# Antibody variants against a lipoyl-binding domain-containing protein

Our target is a lipoyl-binding domain-containing protein from Micrococcales.

Target sequence: MDVILTKELLGDDEEADLGEWLVEDGSTVTEGQAIASLETSKLVSELVAPAAGVITFKKEEGDLVELDEVIATIA

Starting antibody Fv, numbered sequentially along each chain: VH: QVQLVQSGAEVKKPGASVKVSCKASGYTFENYYLHWVRQAPGQGLEWMGRIDPYSGIAKYAPRLQDRVTMTRDTSTSTVYMELSSLRSEDTAVYYCARLRIKGESYWGQGTTVTVSS VL: DVVMTQSPLSLPVTLGQPASISCKSSQSLLGSSGKNYLNWFQQRPGQSPRRLIYEASNRVSGVPDRFSGSGSGTDFTLKISRVEAEDVGVYYCMQSLQSPFTFGQGTRLEIK

Every structure and binding change here comes from computer prediction, with nothing measured at the bench.

## Trial 1

We begin with H:Glu30 to Tyr, H:Tyr32 to Asp, H:Arg100 to Val and L:Ser33 to Gly, where H: and L: mark the heavy and light chains and target residues go unprefixed. The modelled interaction gets much weaker.

In the starting design, our baseline, H:Tyr32 and H:Arg100 both rest against Glu60, the arginine forming a salt bridge. The variant cannot be placed reliably, but removing a positive charge and adding a negative one beside Glu60 plausibly hurts.

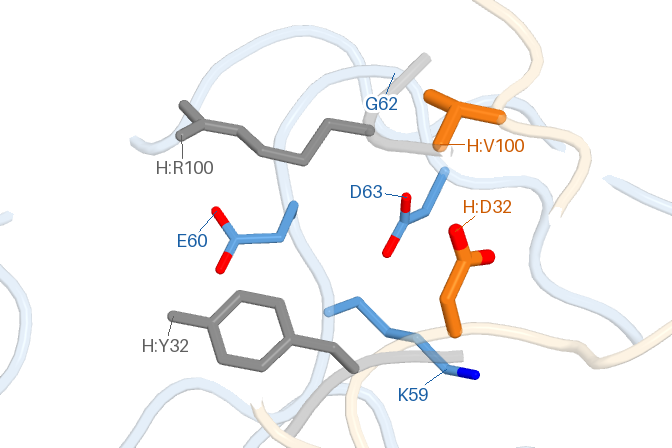
H:Tyr32 to Asp and H:Arg100 to Val near Glu60, with old side chains gray, new ones orange and target residues blue. Throughout, dashed lines are the polar contacts of just the one model drawn; a bond that most other predictions lack is treated as absent in the text.

## Trial 2

Next come H:Arg100 to Asn, H:Ile101 to Val, L:Ser32 to Ala and L:Ser33 to Arg. This set is far inferior by the score.

The baseline's two serines hydrogen-bond to Glu39, and H:Ile101 touches Gly62. Asparagine cannot keep the Glu60 salt bridge, though without a dependable structure we cannot apportion blame.

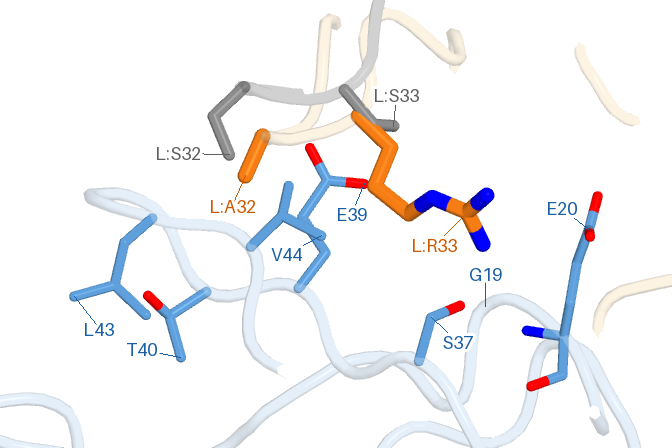
L:Ser32 to Ala and L:Ser33 to Arg near Glu39 and Thr40, overlaid on the baseline pose.

## Trial 3

With H:Arg50 to Lys, H:Arg100 to Thr, H:Lys102 to Asn and L:Tyr37 to Lys, the modelled interaction weakens sharply.

All four original residues meet acids: H:Arg50 pairs with Glu66 and Glu69, H:Arg100 with Glu60 and H:Lys102 with Glu61, while L:Tyr37 hydrogen-bonds to Asp17 and Glu39. The new arrangement is uncertain, but several of these links probably suffer together.

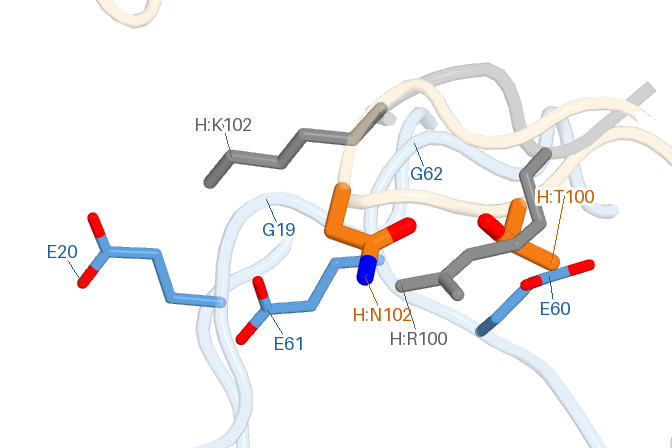
H:Lys102 to Asn and H:Arg100 to Thr near Glu60 and Glu61, overlaid on the baseline pose.

## Trial 4

Now we pair H:Asp52 to Ser with H:Arg100 to Thr. By the score, the result is greatly inferior.

H:Asp52 sits near the like-charged Glu69, but also forms a salt bridge with the target's Lys59. No trustworthy pose emerges; giving up the bridges to Lys59 and Glu60 may outweigh any relief from repulsion.

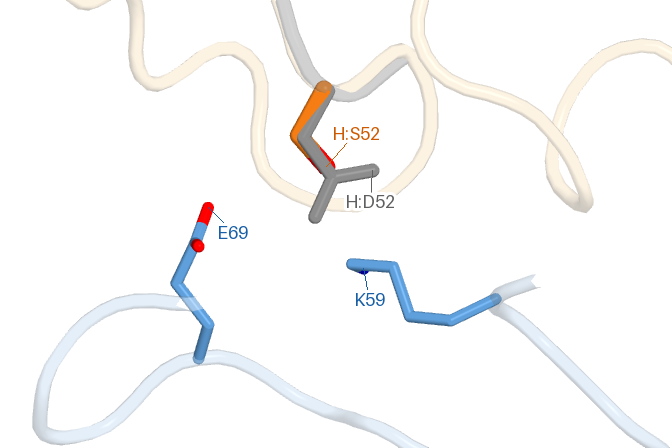
H:Asp52 to Ser near target Lys59 and Glu69, overlaid on the baseline pose.

## Trial 5

Take H:Glu30 to Ser with H:Lys102 to Asn. The modelled interaction becomes far weaker.

H:Glu30 only grazes Lys58, whereas H:Lys102 pairs with Glu61 and hydrogen-bonds to the Gly19 backbone. That makes losing H:Lys102 the likelier cause, although the variant's own contacts are unresolved.

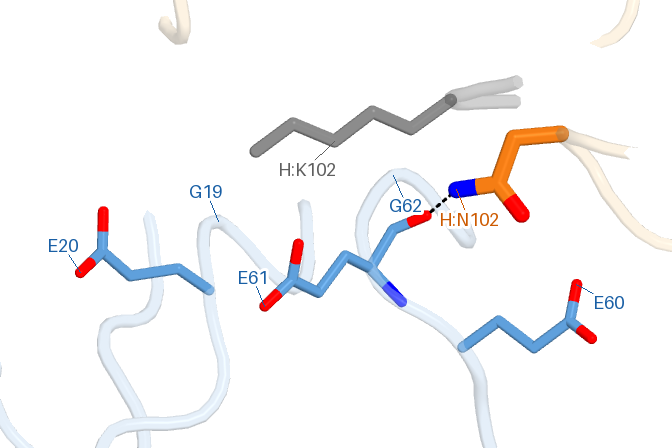
H:Lys102 to Asn near Gly19 and Glu61.

## Trial 6

Here we have L:Ser32 to Ala and L:Ser96 to Thr. The modelled interaction gets much stronger, and both mutations enter the baseline.

L:Ala32 gives up serine's hydroxyl bonds, but its backbone bonds to Glu39 and Thr40, and it now nestles against Lys42 and Leu43. This spot seems to welcome nonpolar packing. Position L:96 makes no lasting contact before or after, yet we cannot exclude a contribution from it.

Elsewhere, H:Arg100 and H:Ile101 gain hydrogen bonds to the backbones of Glu61 and Gly62, respectively, and H:Ile101 reaches Asp17. Hydrogen bonds to Lys58 and Asp2 disappear, as does the H:Arg98 bridge to Glu60.

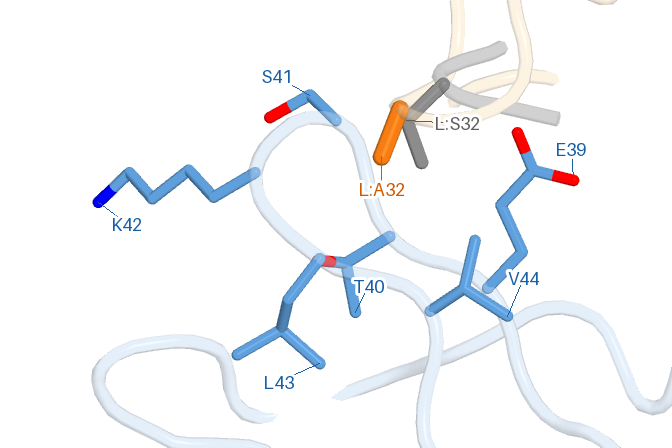
L:Ser32 to Ala near Glu39, Thr40, Lys42 and Leu43.

## Trial 7

We next try H:Lys59 to Val and L:Lys35 to Ile. The pair is far inferior by the score.

In the baseline, H:Lys59 forms salt bridges with Glu15 and Glu66, and L:Lys35 with Asp17 and Glu39. Hydrocarbon side chains offer these acids no partner, which may explain why the prediction finds no convincing placement.

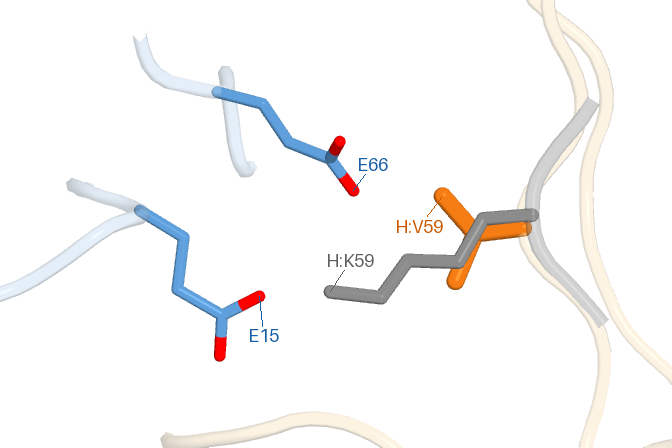
H:Lys59 to Val near Glu15 and Glu66, overlaid on the baseline pose.

## Trial 8

Changing H:Asn31 to Asp and L:Ser33 to Asn makes the modelled interaction much weaker.

H:Asn31 hydrogen-bonds to the Phe57 backbone and lies against Lys58; L:Ser33 bonds to Glu39. With the new pose in doubt, we can only infer that extra negative charge suits this acidic target poorly, or that asparagine fits less well than the small serine.

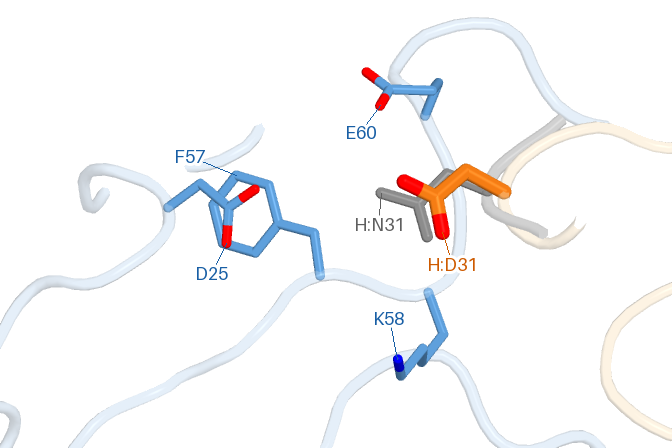
H:Asn31 to Asp near Phe57 and Lys58.

## Trial 9

Now consider H:Arg50 to Ile and L:Ser99 to Asn. The score rates this variant greatly inferior.

Isoleucine cannot reproduce arginine's salt bridges to Glu66 and Glu69, and asparagine may disturb serine's hydrogen bonds to Glu15. Either could matter, and we have no reliable structure to inspect.

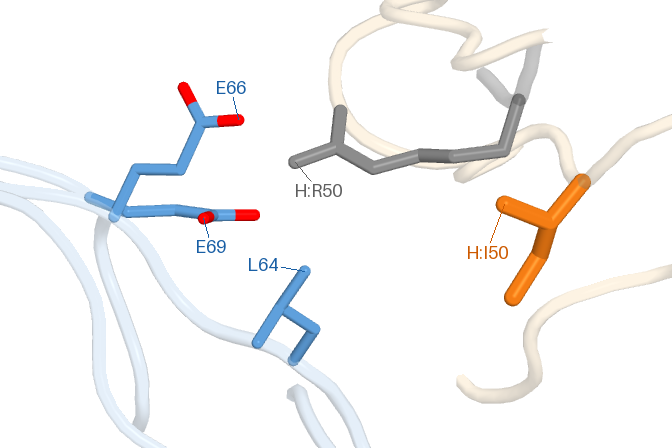
H:Arg50 to Ile near Leu64, Glu66 and Glu69.

## Trial 10

This trial combines H:Tyr32 to His, H:Arg50 to Lys, L:Ala32 to Ile and L:Ser99 to Thr. The modelled interaction gets stronger, and all four pass into the baseline.

H:His32 still rests on Glu60 and adds a hydrogen bond to it. H:Lys50 keeps the Glu66 bridge, trading the Glu69 bridge for a bond to the Leu64 backbone. L:Ile32 retains the packing against Lys42 and Leu43 but drops the Thr40 bond, while L:Thr99 keeps its bonds to Glu15 and adds packing there.

Meanwhile, H:Arg98 and H:Arg100 regain salt bridges to Glu60, and L:Lys35 loses its bridge to Glu39. Each mutation broadly preserves the local chemistry, and none can claim the gain alone.

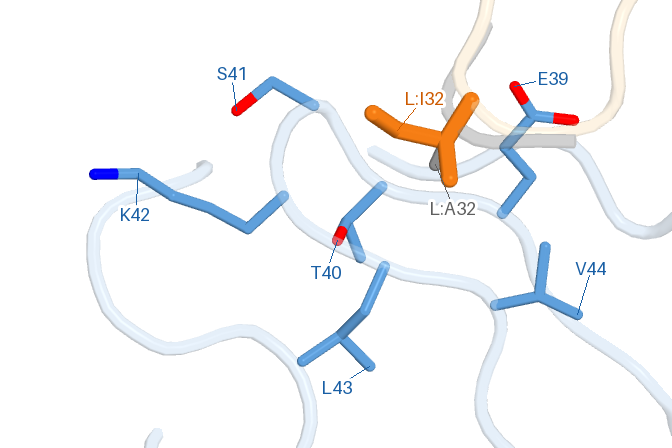
L:Ala32 to Ile near Glu39, Lys42 and Leu43.

## Trial 11

We move to H:Asn31 to Asp, H:Arg100 to Thr, H:Ile101 to Pro and L:Thr99 to Ser. A much weaker modelled interaction follows.

The pose is unsettled, so we reason from chemistry. Proline lacks a backbone NH, which threatens the bond between H:Ile101 and Gly62, and threonine cannot form a salt bridge with Glu60. The other mutations may disturb packing against Lys58 and Glu15.

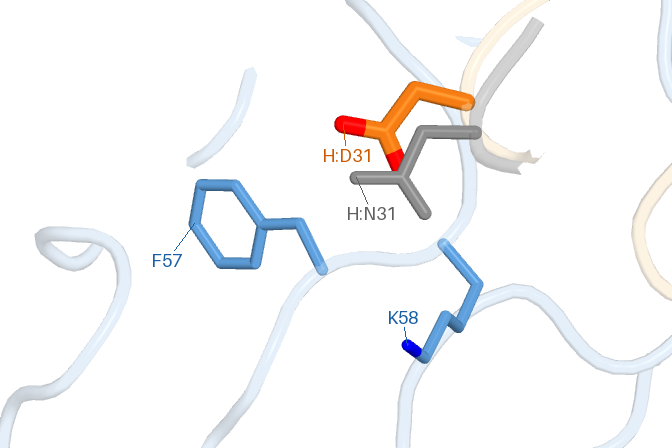
H:Asn31 to Asp near Phe57 and Lys58, overlaid on the baseline pose.

## Trial 12

Together, H:Arg100 to Thr, L:Gly31 to Arg, L:Ile32 to Ser and L:Leu97 to Ser are inferior by the score.

H:Thr100 still touches Glu60 and Gly62, but without the salt bridge or the Glu61 backbone bond. L:Ser32 bonds to the Lys42 backbone, surrendering isoleucine's packing and its Glu39 bond. L:Arg31 gains contact along Glu39, Thr40 and Ser41, apparently too little to compensate, and position L:97 stays peripheral.

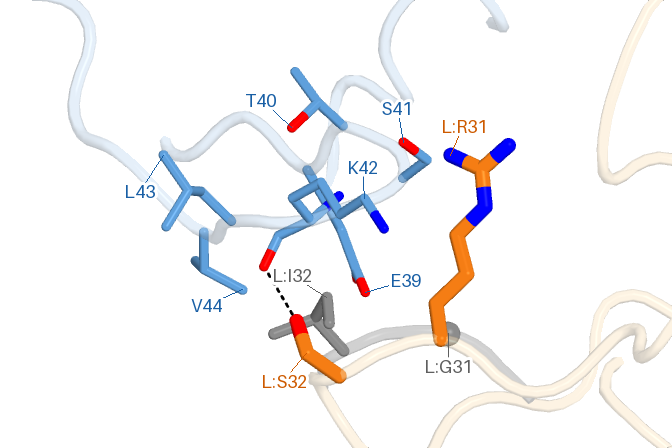
L:Ile32 to Ser and L:Gly31 to Arg beside the stretch from Glu39 to Val44.

## Trial 13

Here the mutations are H:Tyr33 to Phe, H:Lys59 to Arg, H:Lys102 to Ser and L:Tyr37 to Ile. The modelled interaction weakens greatly.

Both tyrosines offer hydrogen bonds in the baseline, H:Tyr33 to Glu69 and L:Tyr37 to Asp17 and Glu39, and neither replacement has a hydroxyl. Shortening H:Lys102 may also cost packing against Glu61 and Gly62, though the variant's geometry is too uncertain to tell.

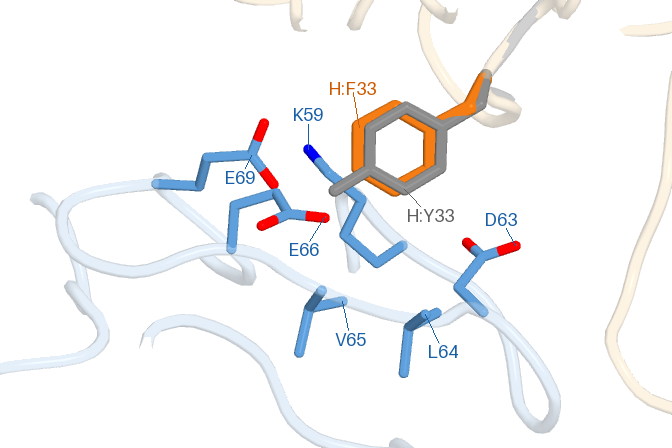
H:Tyr33 to Phe near Asp63, Val65 and Glu69, overlaid on the baseline pose.

## Trial 14

Now take H:Ser55 to Tyr, H:Ile101 to Val, L:Ser33 to Arg and L:Thr99 to Glu. This combination proves far inferior by the score.

No clear pose results. L:Glu99 would put a negative charge beside Glu15, arginine may be too long to replace serine at Glu39, and valine could pack less fully against Asp17. H:Ser55 has no consistent contact to lose.

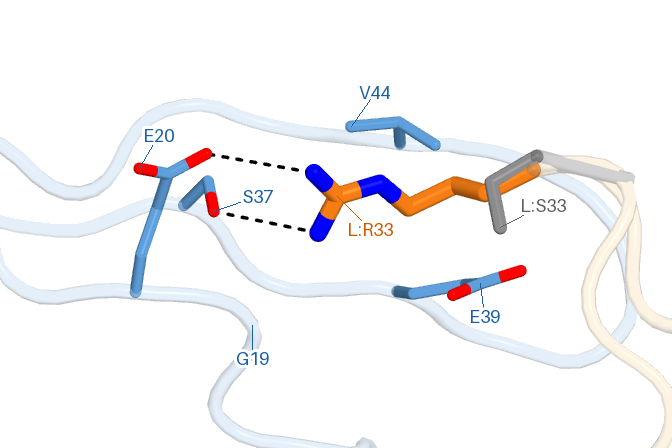
L:Ser33 to Arg near Glu20, Ser37 and Glu39.

## Trial 15

We turn to L:Ser33 to Tyr and L:Tyr37 to Arg. The modelled interaction gets weaker.

L:Tyr33 lies against Gly19 and Glu39 and hydrogen-bonds to the target's Ser37. L:Arg37 forms a salt bridge with Asp17, while L:Lys35 loses its own. Both mutated positions stop hydrogen-bonding to Glu39, a loss that probably outweighs the new contacts.

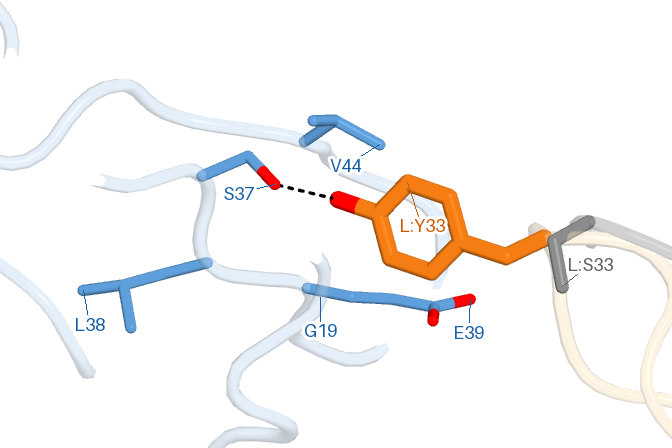
L:Ser33 to Tyr near Gly19, Ser37 and Glu39, with the baseline binder overlaid on the new pose.

## What this target wants

The best design overall comes from trial 10, and it is far superior to the start by the score. Relative to the start, it carries H:Tyr32 to His, H:Arg50 to Lys, L:Ser32 to Ile, L:Ser96 to Thr and L:Ser99 to Thr.

Its sequence: VH: QVQLVQSGAEVKKPGASVKVSCKASGYTFENHYLHWVRQAPGQGLEWMGKIDPYSGIAKYAPRLQDRVTMTRDTSTSTVYMELSSLRSEDTAVYYCARLRIKGESYWGQGTTVTVSS VL: DVVMTQSPLSLPVTLGQPASISCKSSQSLLGISGKNYLNWFQQRPGQSPRRLIYEASNRVSGVPDRFSGSGSGTDFTLKISRVEAEDVGVYYCMQTLQTPFTFGQGTRLEIK

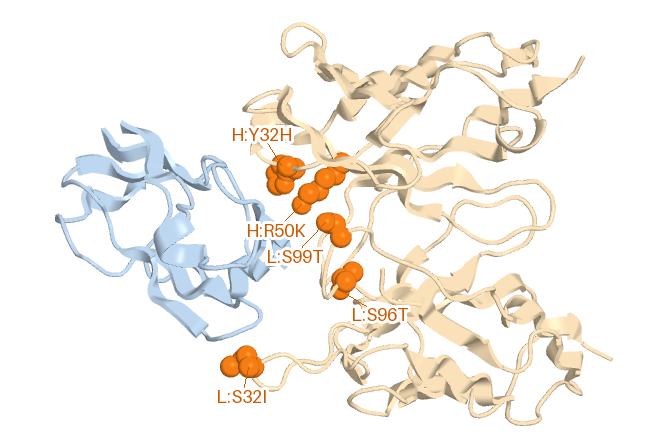
The whole final complex, target pale blue and binder pale orange, with side chains that differ from the start as orange spheres.

The predictions favor positive side chains facing the target's acids: H:Arg98 and H:Arg100 at Glu60, H:Lys50 and H:Lys59 at Glu66, and L:Lys35 at Asp17. H:Asp52 supplies the reverse pairing with the target's Lys59.

They also favor hydrogen-bonding side chains around those charges: H:His32 at Glu60, H:Tyr33 at Glu69, L:Ser33 and L:Tyr37 at Glu39, and L:Thr99 at Glu15. For packing, they prefer a nonpolar residue at L:32 against Lys42 and Leu43, and retain H:Ile101 and H:Lys102 beside Gly62.

They disfavor variants that strip positive charges, remove the tyrosine hydroxyls, add acids at the interface or enlarge L:Ser33. Since every trial changes several residues, each of these preferences remains an inference about predicted binding.